Designing a nanobody against a ketosteroid isomerase-related protein

The binder covers a surface where a helix lies beside a run of β-strand on a ketosteroid isomerase-related protein from Betaproteobacteria. The patch mixes charged, polar and hydrophobic side chains with exposed backbone.

Target sequence, possibly one domain of the protein: MSLHADQSTDVITRFNLAFQQYTPDALPALLAEHCVLENTSAGPNGLRHVGRAACLAVWQAIAADRGGRFELEEVIALGDTTLIYWCYHRISPASSTRGVNIMRVQDGLIVDARGYVKAG

Starting nanobody: EVQLVESGGGLVQPGGSLRLSCAASGRTSSILVMAWFRQAPGQEREFVAGILLSDGSKLYADSVRGRFTNSRDNSKNTLYLQMNSLRAEDTAVYYCAALVVRRFPDTGLEVARYYWGQGTLVTVSS

Co-folded model of the target and the binder:
């Protein structure tokens, strides 16, 4: 197994754990300075967040939100691309949203992420 | 395939202690994370504690930090959860879970998902 593949698996594992255990402070070390996130918002373009700080603002808010619970369904990785299949449960009102994040990892850091949800 | 078997649950008074065990068998070399989750009646399953096997990092939910200690016996592939200063709100079914990766060398594909034990009941009641 190449060093790059080991780093990619480790960074994605730590990324998912931050949401499962509500530890937003674990996220900053995982993102590249120029990371880009296109989030799961409804609408024609979802919001595009450019730069580490902008991505952290989104992801740390989610990781800290005890009104939701992240459930990891499956992770599929090939090369520098990883698909994270997830379900997100809201407590009040109770609901569940299933989605996928397409992540790209370079040099042990997340550089790009795109999120999609199943239409209700 | 990984199999997980929990034991050690029971009835304990508030302030008491219990130790849970989880024996892992099968393809245990593919485990990325070993963890404890719990589910109280009418609640969603929640993360309690975990160990990242790449560097041995230990992880705890805020609600149990300082009271619960997880550890792993590498020689026996056994995950432990020492639960001290137990409270009524710790009452739940506790599940052992393992994040297991399957690798396909010919294509470079990797697939990871959680595998779950059957659970062990912990009741904290006076």
């Amino acid at each position: 197994m190449s060093l790059h593949a080991d780093q990619s698996t480790d960074v994605i594992t730590r990324f998912n754990l931050a949401f499962q255990q509500y530890t937003p402070d674990a996220l900053p070390a995982l993102l590249a300075e120029h990371c880009v996130l296109e989030n799961t918002s409804a609408g024609p373009n979802g919001l595009r967040h450019v730069g580490r700080a902008a991505c952290l603002a989104v992801w740390q808010a989610i990781a800290a939100d005890r009104g939701g619970r992240f459930e990891l369904e499956e992770v599929i990785a090939l090369g520098d691309t990883t698909l994270i299949y997830w379900c997100y449960h809201r407590i009040s009102p109770a609901s569940s949203t299933r989605g996928v994040n397409i992540m790209r990892v370079q040099d042990g850091l997340i550089v790009d992420a795109r999120g999609y949800v199943k239409a209700g | 395939e990984v199999q997980l078997v929990e034991s050690g649950g029971g009835l304990v008074q508030p302030g008491g202690s219990l130790r849970l065990s989880c024996a892992a068998s099968g393809r245990t070399s593919s485990i990325l994370v070993m963890a404890w989750f719990r589910q109280a009646p009418g609640q969603e399953r929640e993360f309690v504690a975990g160990i990242l096997l790449s560097d041995g990092s230990k992880l705890y939910a805020d609600s149990v930090r300082g009271r619960f200690t997880n550890s792993r016996d590498n020689s026996k592939n056994t995950l432990y959860l020492q639960m001290n200063s137990l409270r009524a709100e710790d009452t739940a079914v506790y599940y052992c879970a393992a994040l297991v990766v399957r690798r396909f060398p010919d294509t470079g594909l990797e697939v990871a998902r959680y595998y779950w034990g059957q659970g062990t009941l912990v009741t904290v009641s006076s």

Residues are numbered sequentially along each chain, not by an antibody scheme. The target's helical side presents D6, T9, D10, T13, R14, L17, Q20 and Q21, and faces mainly the binder's CDR1, CDR2 and framework. CDR3 follows the target strand from L72 to L78, which leads into a loop at G79.

All structures and outcomes here come from computation, and none has been measured. Each variant is made from the running best, initially the starting nanobody, and compared with it. Mutations always refer to the binder.

1. What happens when CDR2 takes S54T and L59M together? Result: Predicted affinity falls sharply. In the starting design, S54 hydrogen-bonds to target D10, and L59 rests against target L17 and Q21. The variant cannot be placed reliably, so its contacts are unknown. A branched side chain at 54 or a longer one at 59 might fit poorly, but neither can be singled out. Both are dropped.

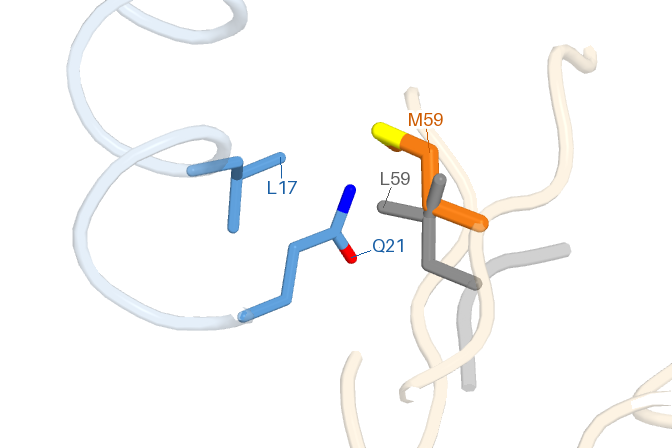
The L59M site with target L17 and Q21, showing the old side chain in gray, the new one in orange and target residues in blue. These views use one predicted model apiece and draw its polar contacts as dashes; the text goes by what most predictions agree on, which may be fewer bonds.

2. How does G108S, in CDR3, affect the design? Result: Computed binding goes down. G108 only grazes target A77 and L78. Serine adds a hydrogen bond to the backbone of target G79, and binder S54 gains one to target R14. These gains do not explain the decline; perhaps the loop needs glycine's backbone freedom. G108 stays.

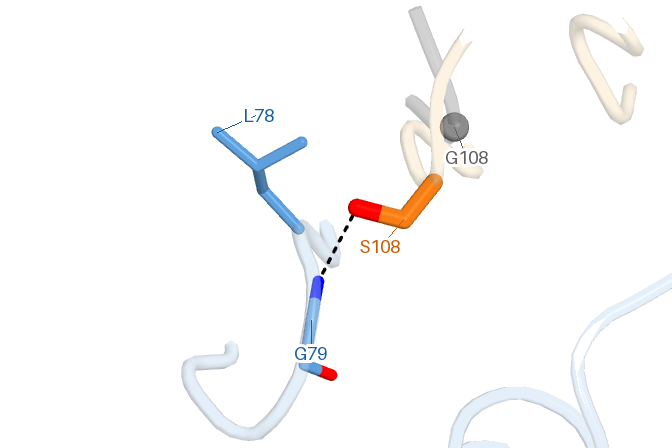
G108S beside target L78 and G79.

3. What does L99F, near the start of CDR3, do? Result: It is expected to reduce affinity. L99 lightly brushes target T13 and L72, whereas the larger ring sits against L72 and V75. Binder L109 also gains contact with target L78. However, binder Y114 loses its contact with L72, and binder E110 lies close to target D6, pairing two negative charges. These costs may outweigh the added packing, and the mutation is set aside.

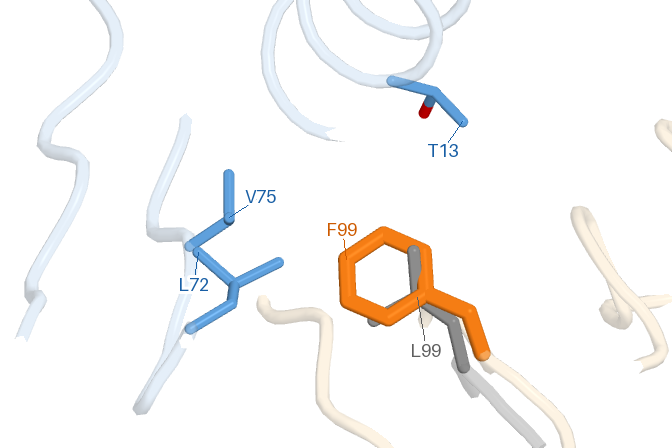
L99F among target T13, L72 and V75.

4. How does L99T fare at the same position? Result: By the model, this variant is far less likely to bind, and it has no dependable placement on the target. Leucine's contact with target T13 and L72 is slight, but a short, polar threonine may leave this partly hydrophobic space underfilled or unsettle CDR3. L99 remains.

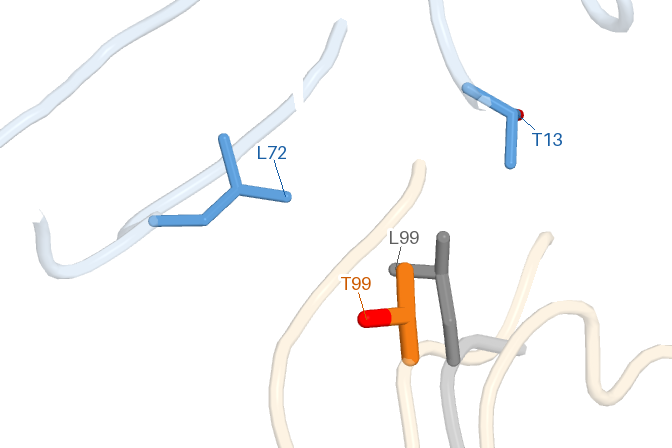
L99T with target T13 and L72.

5. What follows from G108Y in CDR3? Result: Predicted affinity falls. Where glycine scarcely reaches the target, tyrosine lies against L78 and G79 and makes a backbone-to-backbone hydrogen bond with G79. Binder S54 gains a hydrogen bond to target R14, and binder R103 a salt bridge to target D6. As with serine, the added contacts do not account for the outcome, and glycine is kept.

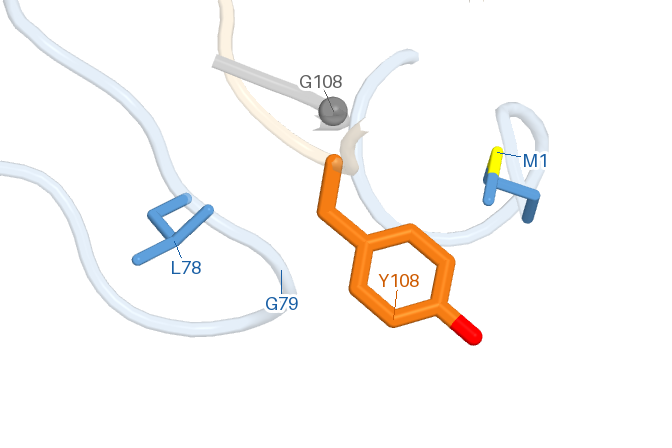
G108Y near target M1, L78 and G79.

6. What do L99F and E110R do together in CDR3? Result: The pair is expected to enhance affinity and becomes the running best. F99 again meets target L72 and V75, and binder Y114 again loses L72. R110 gives up glutamate's hydrogen bond to target T9 but keeps the backbone pairing with A77, lies along A5 and A77, and hydrogen-bonds to the backbone of G79. Variant 3 differs only at 110, so arginine earns the credit when F99 is present. It probably helps both by adding contacts and by removing a negative charge near target D6.

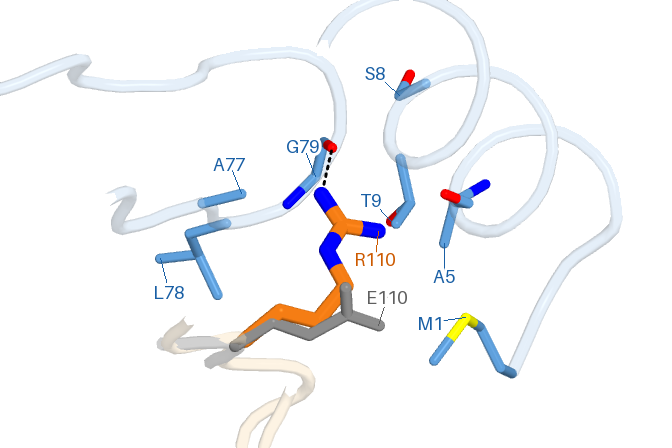
E110R with target residues including A5, T9, A77 and G79.

7. What is the effect of R110P? Result: Computed binding drops steeply, and no trustworthy complex emerges. R110 uses its backbone to pair with target A77 and also contacts A5 and G79. Proline lacks a backbone NH, restricts the chain's shape and has none of arginine's reach, any of which could disrupt this arrangement. R110 is retained.

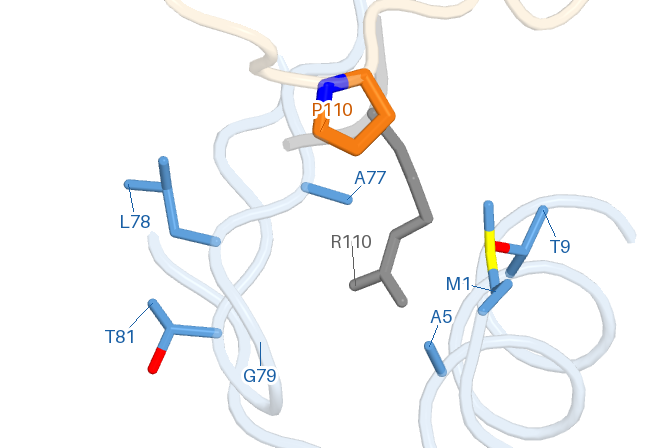
R110P with target residues including A5, A77 and G79.

8. How does the design respond to A112M in CDR3? Result: Predicted affinity rises. A112 meets target V75 through a backbone-to-backbone hydrogen bond. Methionine preserves that bond and adds side-chain contact with the same valine, although binder V111 loses touch with target I76. Covering a hydrophobic residue while keeping the strand pairing plausibly explains the gain. M112 joins the running best.

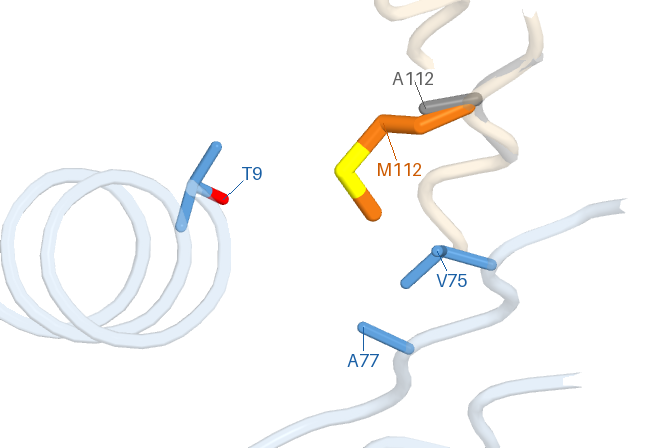
A112M with target T9, V75 and A77.

9. What comes of L52I in CDR2? Result: Computed binding is essentially unchanged. Leucine leans on target R14, and isoleucine touches both R14 and L17. The two side chains are equal in size and similarly hydrophobic, so either seems to suit this face of the helix. L52 is kept.

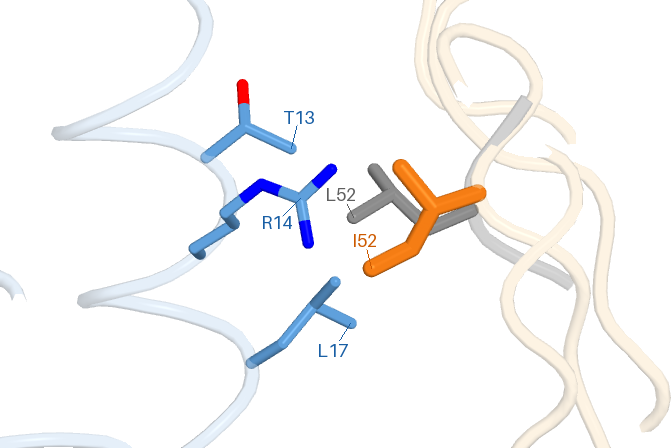
L52I facing target T13, R14 and L17.

10. How does G108Y fare now that F99, R110 and M112 are in place? Result: The variant is less likely to bind, by the model. Tyrosine again replaces glycine's glancing contact with closer packing against target L78 and G79. A decline in two backgrounds suggests a cost in loop shape that the contacts do not reveal. G108 stays.

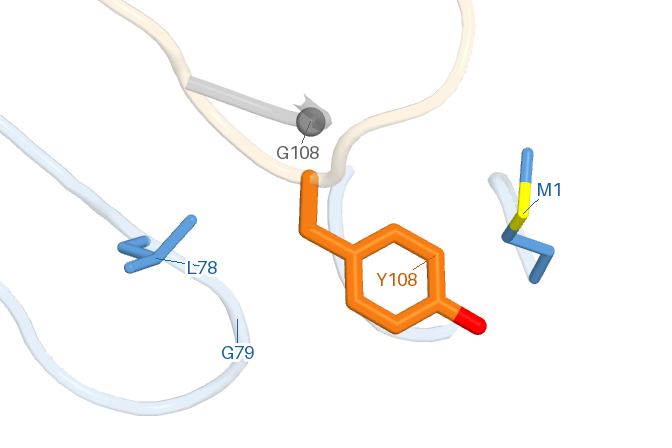
G108Y in the updated design, near target M1, L78 and G79.

11. What happens with F99T in CDR3? Result: Predicted affinity falls a long way. In the running best, F99 bridges target T13 on the helix and L72 and V75 on the strand. Threonine holds no lasting contact, and binder Y114 loses its hydrogen bond to target Q20. A new salt bridge from binder R113 to target E74 does not compensate. Together with variant 4, this suggests that position 99 needs hydrophobic bulk. F99 remains.

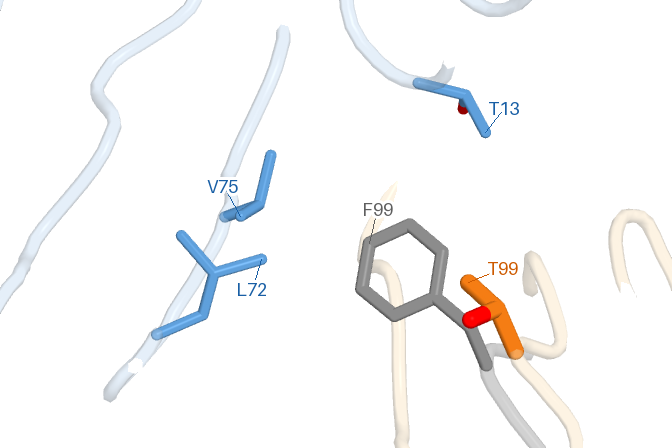
F99T among target T13, L72 and V75.

12. What do M112L and Y114N, both late in CDR3, do together? Result: They are expected to reduce affinity greatly. In the running best, M112 pairs with and covers target V75, while Y114 hydrogen-bonds to Q20 and rests on Q20 and L72. The variant sits differently on the target, with L112 making no persistent contact and N114 only skimming E74 and I76. Asparagine may be too short to replace tyrosine, or leucine may fit poorly, but the effects cannot be separated. Neither is carried forward.

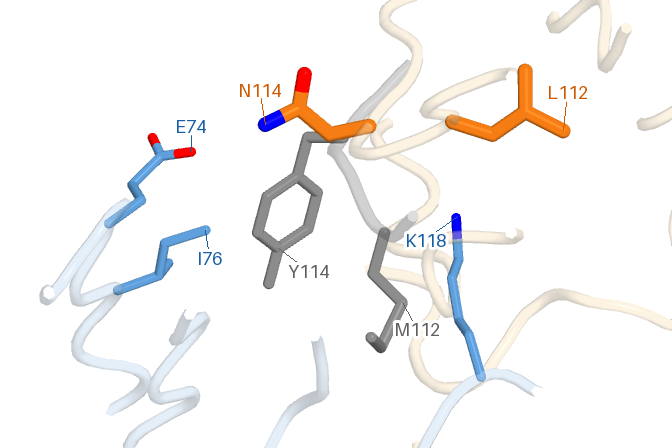
M112L and Y114N with target E74, I76 and K118, the old binder laid onto the new pose.

13. How does V111I, in CDR3, compare? Result: Predicted affinity holds about level. Valine and isoleucine both lie against target E74. Both are β-branched and suit an extended backbone, and the extra carbon finds no new partner. V111 is left in place.

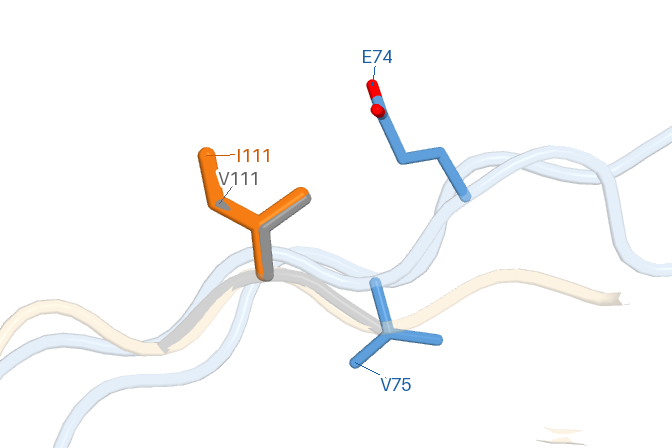
V111I beside target E74 and V75.

14. What does L59T do in CDR2? Result: Computed binding goes up. In the running best, L59 simply rests against target Q21. Threonine keeps that contact and adds a hydrogen bond to Q21. A hydroxyl can engage the glutamine's amide as leucine cannot, which probably accounts for the improvement. T59 enters the running best.

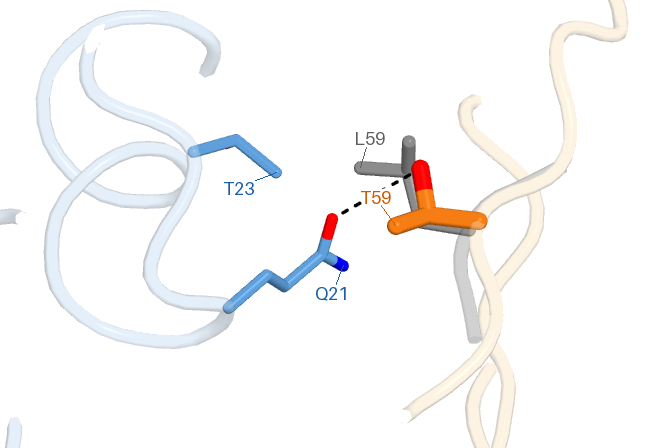
L59T with target Q21 and T23.

15. What is the outcome of L52S in CDR2? Result: The mutation is expected to reduce affinity. L52 now lies across target R14 and L17, while serine keeps no regular contact. Binder L32, in CDR1, also loses target T9. Since isoleucine is tolerated, the position appears to need a hydrophobic side chain large enough to reach the helix. L52 stays.

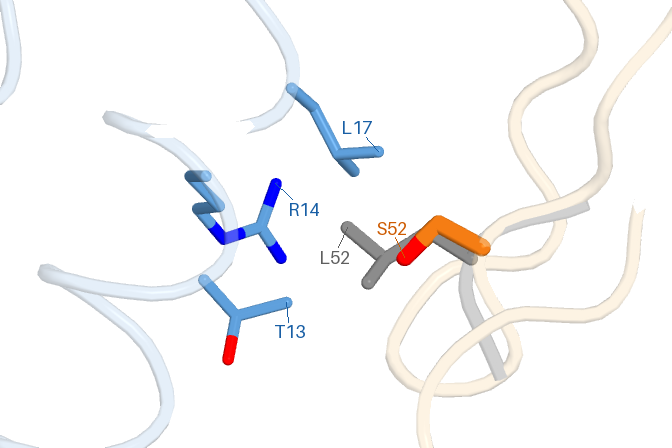
L52S facing target T13, R14 and L17.

16. What happens when S54D in CDR2 is combined with G108A in CDR3? Result: By the model, binding becomes less likely. S54 hydrogen-bonds to both target D10 and R14; aspartate forms a salt bridge with R14 but brings its negative charge close to D10. A108 turns glycine's faint contacts into packing on target L78 and a backbone hydrogen bond with G79. Meanwhile, binder L32 loses target T9 and binder L52 loses target L17. Charge repulsion, the loss of glycine or both could be responsible, and neither mutation is kept.

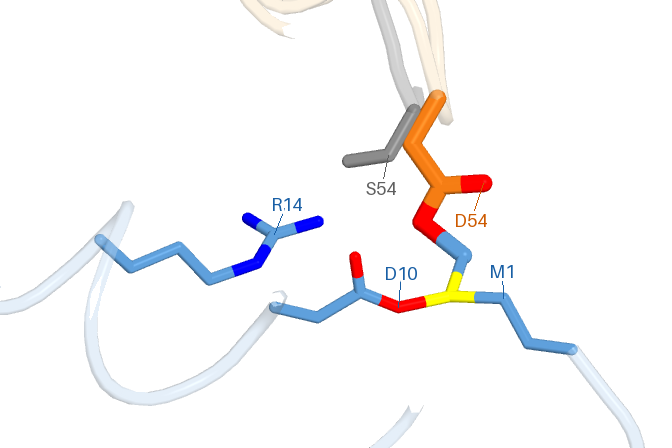
S54D with target M1, D10 and R14.

The overall best is variant 14, which carries L59T, L99F, E110R and A112M. Its predicted affinity is far higher than that of the starting nanobody, and its interface is modelled with confidence.

Final nanobody: EVQLVESGGGLVQPGGSLRLSCAASGRTSSILVMAWFRQAPGQEREFVAGILLSDGSKTYADSVRGRFTNSRDNSKNTLYLQMNSLRAEDTAVYYCAAFVVRRFPDTGLRVMRYYWGQGTLVTVSS

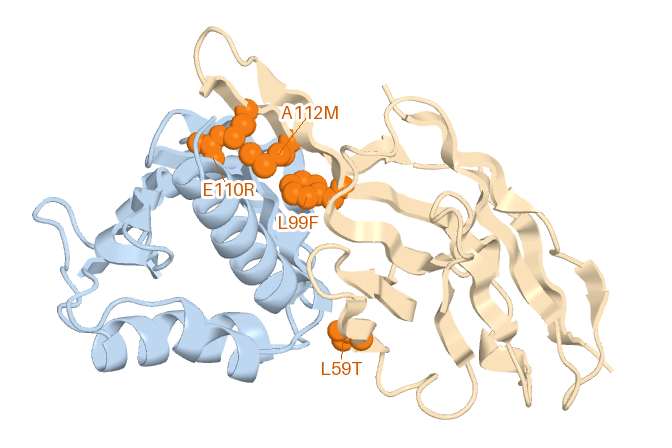
The final complex, with the target in pale blue, the binder in pale orange and side chains that differ from the start as orange spheres.

Along the target strand, the predictions favor a CDR3 that pairs its backbone with A77 and V75 through binder positions 110 and 112. Arginine suits 110, near the target's acidic D6, and methionine suits 112, over V75. Position 99 needs hydrophobic bulk between helix and strand, though phenylalanine is favored only in designs that also carry R110. Position 111 accepts valine or isoleucine, and Y114 links target Q20 and L72.

On the helix, the predictions favor leucine or isoleucine at binder position 52 against R14 and L17, and threonine at 59 for Q21. A neutral serine at 54 serves both D10 and R14, although it is never mutated alone. The final model also has salt bridges from binder E44, D55, D62 and R103 to target R69, R14, R66 and D6, respectively, whose individual worth is untested.

The predictions disfavor proline at 110, small polar residues at 52 or 99, and probably negative charge beside target D6 or D10. They also favor keeping glycine at 108: every variant that replaces it adds contacts there, yet has lower computed affinity.